Engineer: The target is bacterial 7,8-dihydroneopterin aldolase, with this sequence: MKIRLNEMVFYGFHGVNAEERSLGQRFIVSAVLHTNPTIDKTIRRLEDTIDYTKVYAEIKEIMESRQFYLLEDCANTIADKLLADFPLLEKLTICIQKPSVPIPGSLKSVEVILSRTRNNQEDNLSQ

The starting minibinder is: NPALEAEIARRESFIAIVEIGADAFVEMLRAQGISEEEVEYYLRLLRKNYEKMQRELAAAKARQ

Predicted structure:
């Protein structure tokens, strides 16, 4: 199964710039979640799938209560948390868009994109 | 302790940025068409961050 959380808006204090860390800004986060397709036709109850309201709440907590210097670190932290808390999650993609960039010129935004596949015991069965 | 003095000065500058810039920043958010409900929520987050910075400054000064 594929589940998308599209364009979640959070207010946060991430960045290296003093104004970013003090005043904050809006960030746009998207997530794509993959589960094993072999169980798709057996899904009947919330426990059979990923509760995307809990995924939203975990992303919101990280984005609003933590303060990262780098969006790459933020994306990795989100990915680690989701893989730990959602055993049915096999692969994810996290997109974090920062619309305000302190670079002179025409750059309007920066987007960090992280894709992660579960590489625990399932990925390392040949070890 | 020059490293501790530098840390205190940096933390003081973060607090000053909020104290000087918060009103203009709020007006900028409103000019973007952000609802008053969203502005109030963002102000609660900004206030929490400001209070956190004040506690961190106080802790750094206590080590001086």
């Amino acid at each position: 199964m594929k589940i998308r959380l599209n364009e979640m808006v959070f207010y946060g204090f991430h960045g290296v710039n003093a104004e970013e860390r003090s005043l904050g800004q809006r960030f746009i986060v998207s997530a794509v979640l993959h589960t094993n397709p072999t169980i798709d036709k057996t899904i009947r109850r919330l426990e059979d799938t990923i509760d995307y309201t809990k995924v939203y709440a975990e992303i919101k907590e990280i984005m609003e209560s933590r303060q990262f210097y780098l969006l790459e670190d933020c994306a990795n932290t989100i990915a680690d948390k989701l893989l730990a808390d959602f055993p049915l999650l096999e692969k994810l993609t996290i997109c974090i868009q920062k619309p305000s960039v302190p670079i002179p010129g025409s750059l309007k935004s920066v987007e960090v994109i992280l894709s992660r596949t579960r590489n625990n015991q399932e990925d390392n069965l040949s070890q | 302790n020059p490293a501790l003095e530098a840390e205190i000065a940096r933390r003081e500058s973060f607090i000053a940025i909020v104290e000087i810039g918060a009103d203009a920043f709020v007006e900028m958010l409103r000019a973007q068409g952000i609802s008053e409900e969203e502005v109030e929520y963002y102000l609660r987050l900004l206030r929490k961050n400001y209070e956190k910075m004040q506690r961190e400054l106080a802790a750094a000064k206590a080590r001086q």

Analyst: The structures and binding effects described here, however plausible, are computed predictions rather than measurements.

Engineer: How would Asn49Val and Met53His in the binder change its interaction with the target?

Analyst: They are predicted to weaken it greatly. On binder helix 2, Asn49 rests against target Phe13 and hydrogen-bonds to the backbone of target Arg21 and Ser22, while Met53 touches that serine. Valine's side chain cannot make those bonds, a possible cause, though the variant has no reliable pose. The starting design remains the incumbent, our best so far.

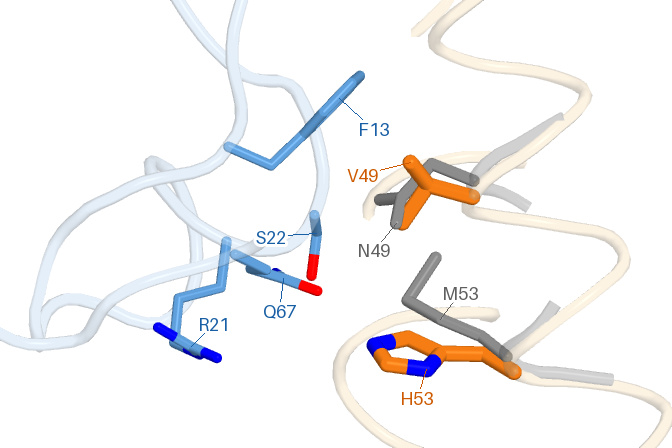
Asn49Val and Met53His overlaid on the earlier pose, with old side chains gray, new ones orange, and target Phe13, Arg21, Ser22 and Gln67 blue. Each close-up shows one of several predicted models, with close polar atoms joined by dashes; the text counts only contacts that most of the models share.

Engineer: Imagine the incumbent with only Leu45Trp and Leu46Phe. How would its affinity compare?

Analyst: Predicted affinity is far lower. Between them, the binder's leucines cover target Tyr11, Phe13, Leu23 and Glu64. Two bulky rings may crowd that patch, but the variant cannot be placed with confidence.

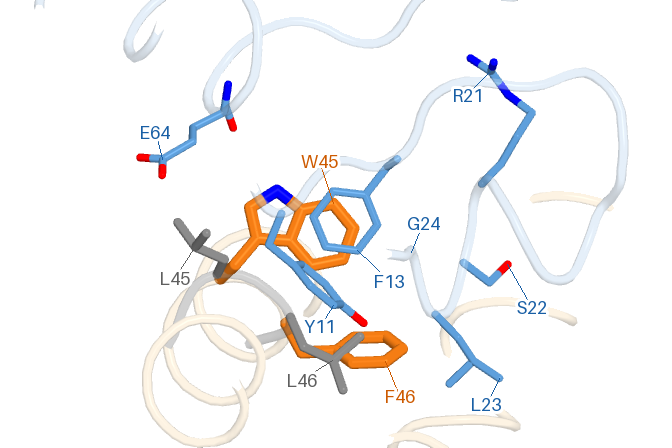
Leu45Trp and Leu46Phe overlaid on the earlier pose, near target Tyr11, Phe13, Leu23 and Glu64.

Engineer: Do Tyr42Ile and Leu45Ile favor binding or disfavor it?

Analyst: The predictions disfavor them. Both isoleucines still reach target Tyr11, but binder position 42 loses its packing and hydrogen bond with target Arg26, and position 45 loses target Glu64. The new pair seems to span less of this surface.

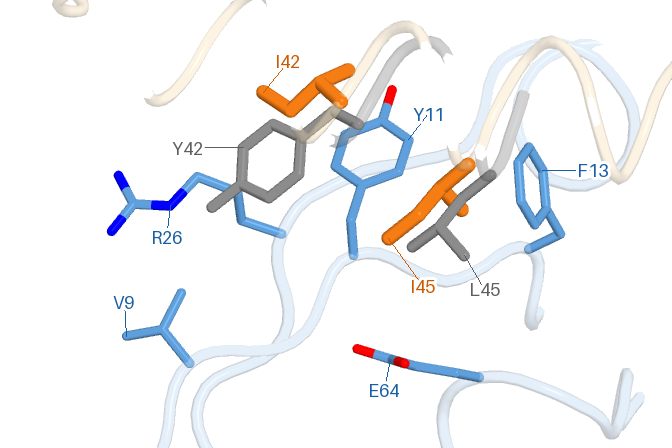
Tyr42Ile and Leu45Ile with target Tyr11, Phe13, Arg26 and Glu64.

Engineer: Would a variant with Asn49Val and Met53Asn be preferred over the incumbent?

Analyst: No, the incumbent is expected to bind far better. Again no dependable pose emerges. Losing binder Asn49's bonds to the target backbone is a recurring suspect, but both variants also remove Met53.

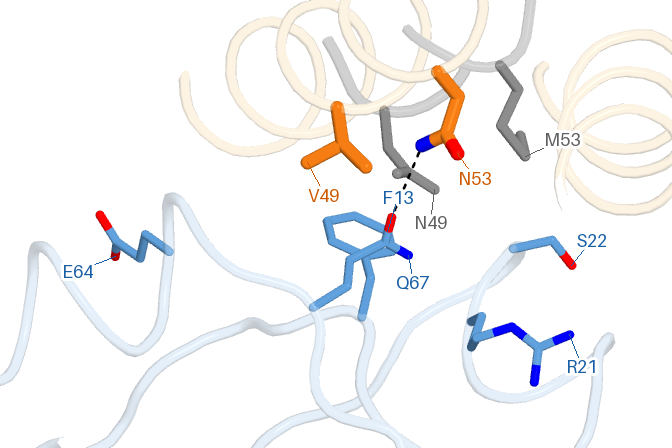
Asn49Val and Met53Asn with target Phe13, Arg21 and Ser22.

Engineer: How do Phe14Glu and Gly21Lys stack up against the incumbent?

Analyst: Ahead in predicted binding, so both carry forward into a new incumbent. On binder helix 1, Glu14 preserves the contacts with target Ala18 and Ser22 and adds a salt bridge to target Arg21. Binder Lys21 pairs with target Glu19, where glycine only grazed target Leu23. Matching charges plausibly outweigh a lost bond from binder Asn49 to target Ser22, though neither substitution is isolated.

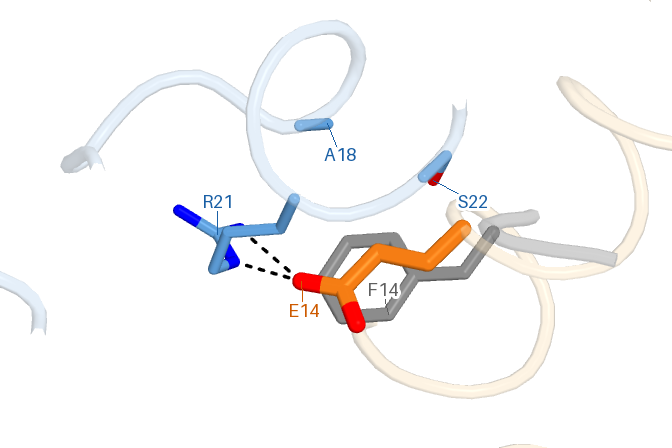
Phe14Glu with target Ala18, Arg21 and Ser22.

Engineer: Do Val18Met and Leu45Val give better affinity than this new incumbent has?

Analyst: No, much poorer computed affinity. Binder Met18 trades packing against target Ser22 for a backbone hydrogen bond, and Val45 falls short of target Glu64. Binder Tyr41 also loses its hydrogen bonds to target Lys60 and Glu64, which may be the greater cost.

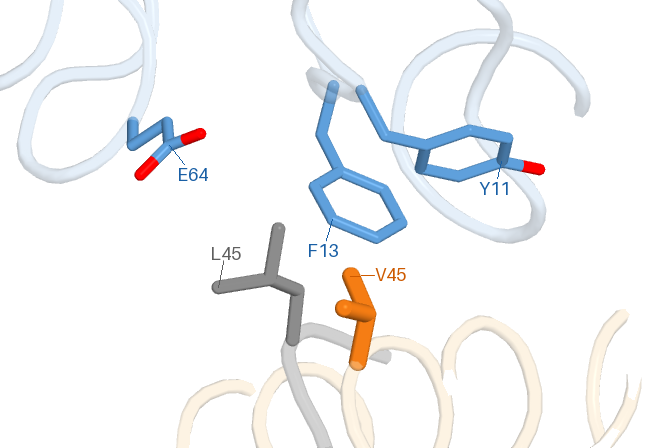
Leu45Val with target Tyr11, Phe13 and Glu64.

Engineer: How would Glu14Trp and Phe25Val change the interaction?

Analyst: They are predicted to leave it about the same, so the incumbent stays. Binder Trp14 gives up the salt bridge to target Arg21, and Val25 leaves target Tyr11. New packing may compensate: binder Lys21 meets target Leu23, and binder Leu29 takes over at the tyrosine.

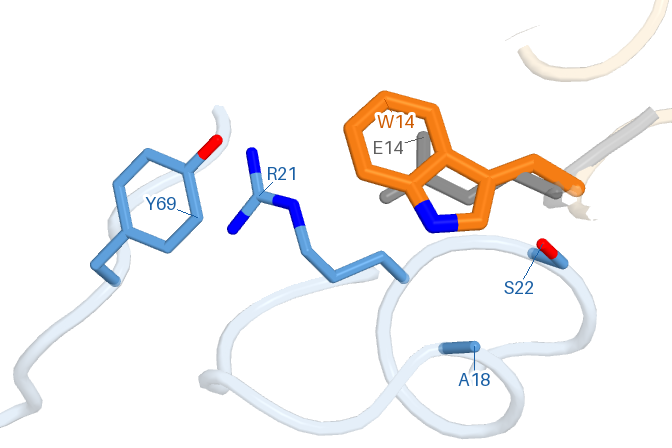
Glu14Trp with target Ala18, Arg21, Ser22 and Tyr69.

Engineer: Suppose the only differences are Leu45Thr and Leu46Phe. How does affinity compare?

Analyst: It is modelled as lower. Both binder positions keep only target Phe13, letting go of target Tyr11, Glu64 and Leu23. Binder Glu38 picks up that tyrosine, apparently too little to replace the leucines' broad nonpolar coverage.

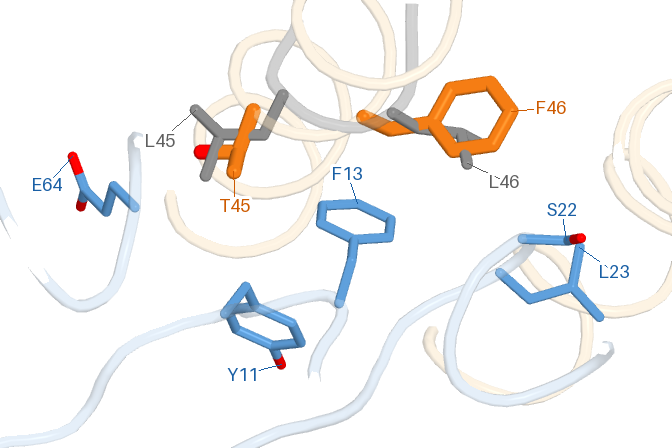
Leu45Thr and Leu46Phe with target Tyr11, Phe13, Leu23 and Glu64.

Engineer: Do Val18Ile and Leu45Pro favor binding?

Analyst: They are predicted to disfavor it strongly, and leave no trustworthy pose. Proline lacks the backbone hydrogen a helix needs, so it may distort binder helix 2 where Leu45 meets target Tyr11, Phe13 and Glu64. Isoleucine is chemically the milder change.

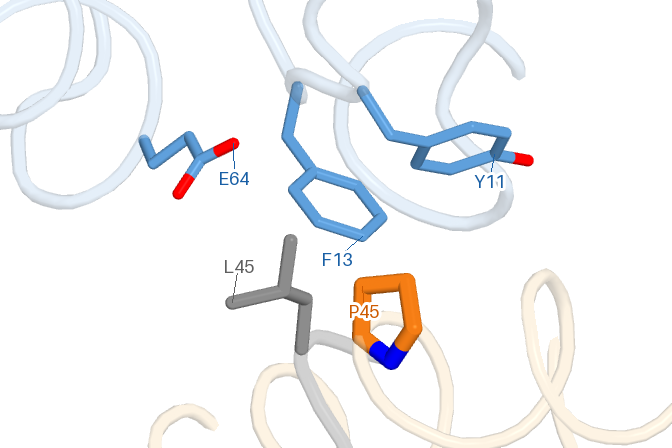
Leu45Pro with target Tyr11, Phe13 and Glu64.

Engineer: Would Ile17Val with Tyr42Ser be preferred for engaging the target?

Analyst: No, the incumbent is predicted to bind better. Binder Val17 holds target Glu19 and Leu23 but drops Ala18 and Ser22. Binder Ser42 keeps target Tyr11 but misses Arg26. Both smaller side chains appear to leave useful surface uncovered.

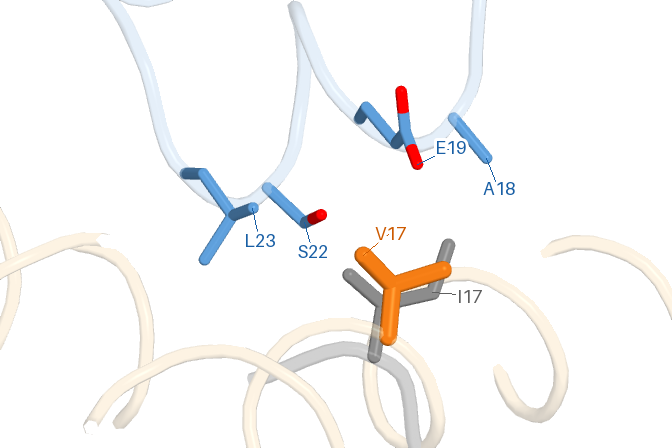
Ile17Val with target Ala18, Glu19, Ser22 and Leu23.

Engineer: Where does a variant with Arg10Trp and Tyr42His stand?

Analyst: Behind the incumbent in modelled binding. Replacing binder Arg10 removes a like charge near target Arg21, but also a hydrogen bond to target Tyr69. Binder His42 exchanges target Arg26 for contact with target Gln25 and a bond to the Leu23 backbone. The gains seemingly fail to cover the losses.

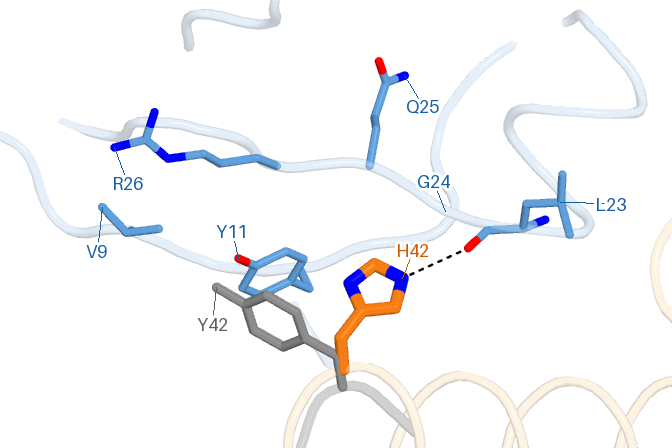
Tyr42His with target Tyr11, Leu23, Gln25 and Arg26.

Engineer: Do Val18Ile and Ile34Thr give better affinity?

Analyst: Yes, predicted affinity is better, and this variant becomes the incumbent. The direct contacts hardly explain it: binder Ile18 lies against target Ser22 as valine does, and Thr34, in the binder's loop, only brushes target Tyr11 and Arg26. The benefit may be indirect, since binder Tyr42 and Asn49 gain hydrogen bonds to the backbone of target Leu23 and Ser22 respectively, although some packing is lost elsewhere.

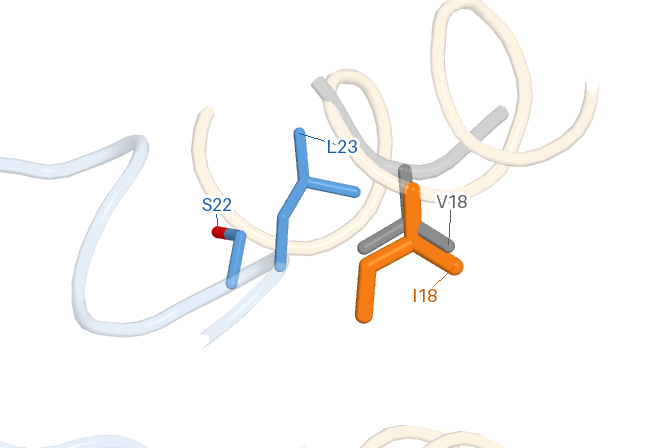
Val18Ile with target Ser22 and Leu23.

Engineer: What would Arg10Val and Ile18Ser do to the interaction?

Analyst: They would be expected to weaken it sharply. Binder Arg10 now only skims target Tyr69, and valine makes no lasting contact. Binder Ser18 scarcely reaches target Ser22, and binder Asn49 loses its bond there. That suggests nonpolar bulk at position 18 helps seat the binder.

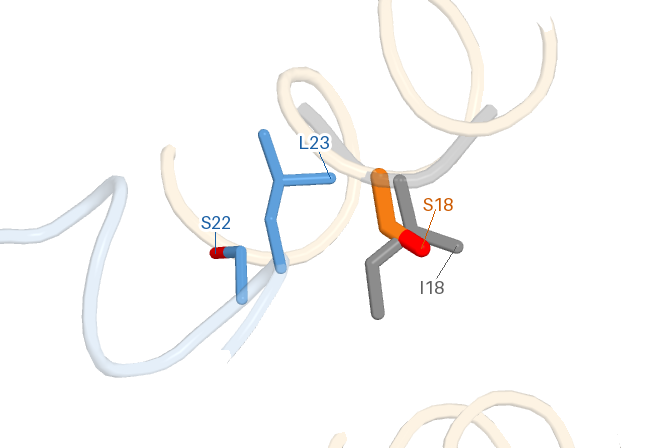
Ile18Ser with target Ser22 and Leu23.

Engineer: Picture the incumbent with just Leu29Thr and Tyr41Lys. How would affinity compare?

Analyst: It is computed to be far lower. Neither new residue keeps hold of the target. Binder Leu29 has little contact to lose, whereas Tyr41 hydrogen-bonds to both target Lys60 and Glu64, making its loss the likelier cause. A hydroxyl can serve both charges, while lysine would repel one.

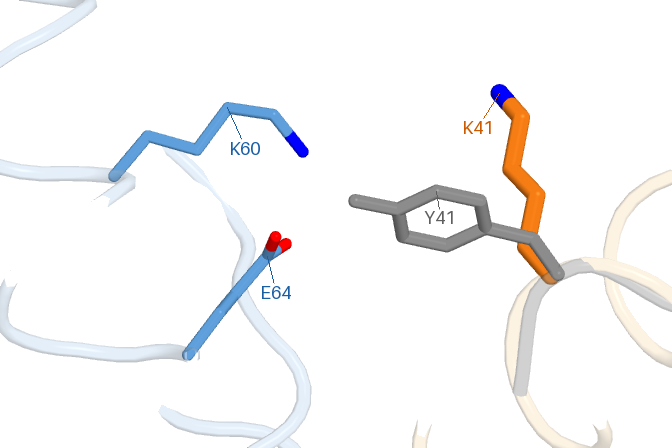
Tyr41Lys with target Lys60 and Glu64.

Engineer: Is binding favored or disfavored by Ile17Arg and Phe25Val?

Analyst: Disfavored, in the predictions. Binder Arg17 gains a salt bridge to target Glu19 but abandons target Ala18 and Ser22, and hydrogen bonds from binder Glu14, Tyr42 and Lys52 disappear. Binder Val25 still touches target Leu23. The added charge seems a poor trade for isoleucine's fit.

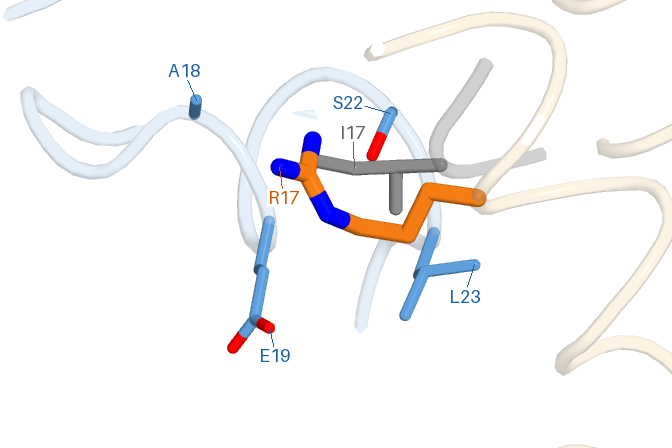
Ile17Arg with target Ala18, Glu19, Ser22 and Leu23.

Engineer: Would Leu45Val with Leu46Gln be preferred over the incumbent?

Analyst: No, neither is predicted to bind better, so the incumbent stays. Both binder positions retain target Phe13, and Gln46 bonds to the backbone of target Ser22, perhaps offsetting hydrogen bonds lost elsewhere. Unlike in the earlier Leu45Val variant, binder Val45 and Tyr41 both keep target Glu64, so valine's effect appears to depend on its surroundings.

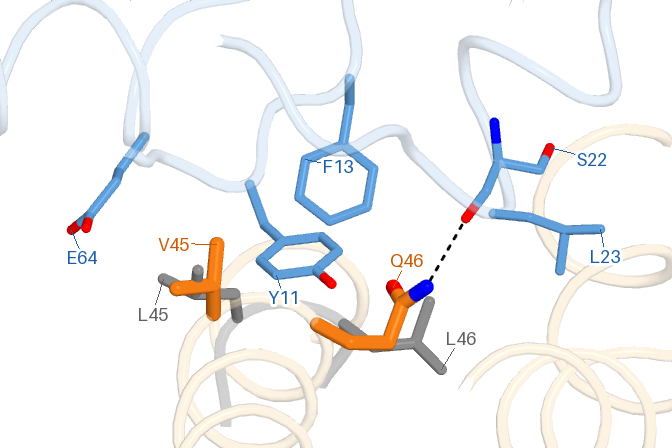
Leu45Val and Leu46Gln with target Phe13, Ser22 and Glu64.

Engineer: How do Glu14Phe and Phe25Tyr measure up?

Analyst: They trail the incumbent in predicted binding. Binder Tyr25 adds contact with target Tyr11 and a bond to the Gly24 backbone. However, binder Phe14 cannot form the salt bridge to target Arg21, and binder Tyr42 loses its bond to target Leu23. The Glu14Trp variant tolerates losing that bridge, so it may not be the whole explanation.

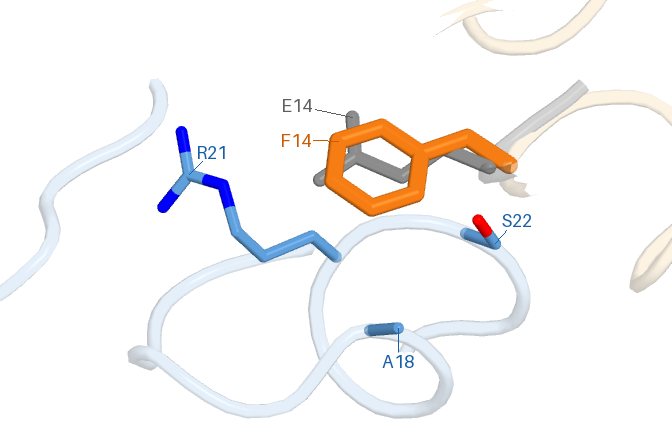
Glu14Phe with target Ala18, Arg21 and Ser22.

Engineer: Do Leu29Tyr and Tyr42Leu improve affinity?

Analyst: No, modelled affinity is poorer. Binder Tyr29 settles against target Tyr11 and Arg26, but binder Leu42, lacking a hydroxyl, loses the bond to the target Leu23 backbone. Binder Ile18 and Leu45 also slip off target Ser22 and Glu64, which may add to the cost.

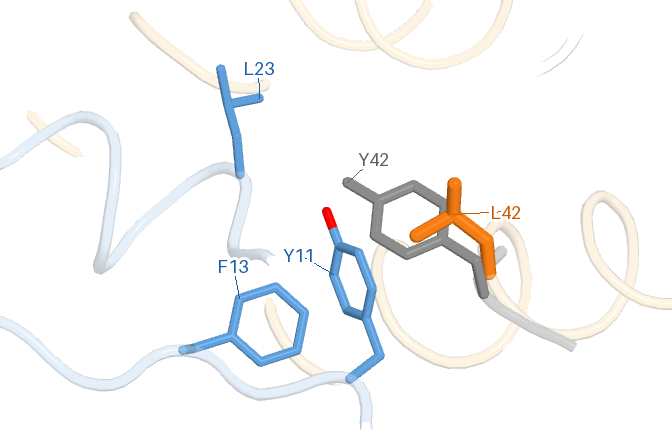
Tyr42Leu with target Tyr11, Phe13 and Leu23.

Engineer: How would Glu38Met and Tyr42Lys change the interaction?

Analyst: They are predicted to weaken it greatly. Binder Met38 forfeits a salt bridge to target Arg26. Binder Lys42 still touches target Tyr11 but no longer bonds to target Leu23. Removing a negative charge and adding a positive one near that arginine probably work against binding together.

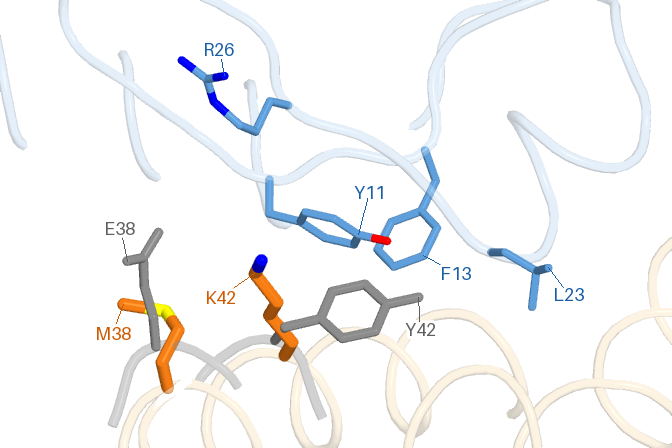
Glu38Met and Tyr42Lys with target Tyr11, Phe13, Leu23 and Arg26.

Engineer: Which design is best overall?

Analyst: The one carrying Phe14Glu, Val18Ile, Gly21Lys and Ile34Thr. It has a confidently modelled interface and is predicted to bind far better than the start. Its sequence is: NPALEAEIARRESEIAIIEIKADAFVEMLRAQGTSEEEVEYYLRLLRKNYEKMQRELAAAKARQ

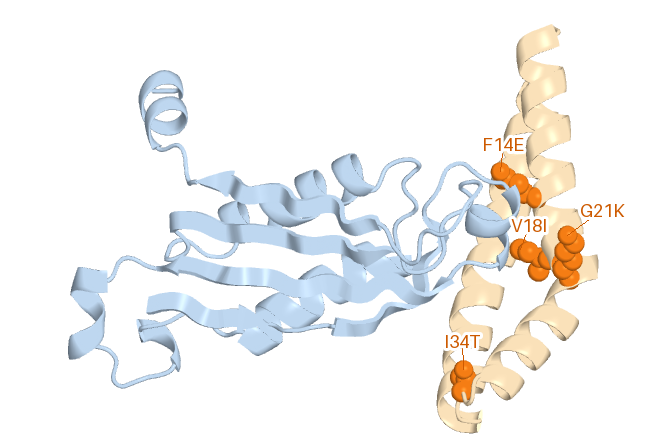
The whole final complex, with the target pale blue, the binder pale orange and side chains that differ from the start as orange spheres.

Engineer: What does this target want from a binder?

Analyst: The substitutions come in pairs, so individual preferences are inferences. On binder helix 1, the predictions favor isoleucines at 17 and 18, covering the target helix from Ala18 to Leu23. They also favor complementary charges: binder Glu14 facing target Arg21, binder Lys21 facing target Glu19 and, on helix 2, binder Glu38 facing target Arg26.

Further along binder helix 2, they favor side chains that both pack and hydrogen-bond: Tyr41 for target Lys60 and Glu64, Tyr42 for target Tyr11 and the Leu23 backbone, and Asn49 for target Phe13 and the backbone of Arg21 and Ser22. Binder positions 45 and 46 suit moderate-sized residues against target Phe13, either leucines or valine with glutamine.

The predictions argue against proline or paired bulky rings in that patch, serine at binder position 18, and replacing binder Ile17, Tyr41, Tyr42 or Asn49, since every variant that changes one of those residues falls behind.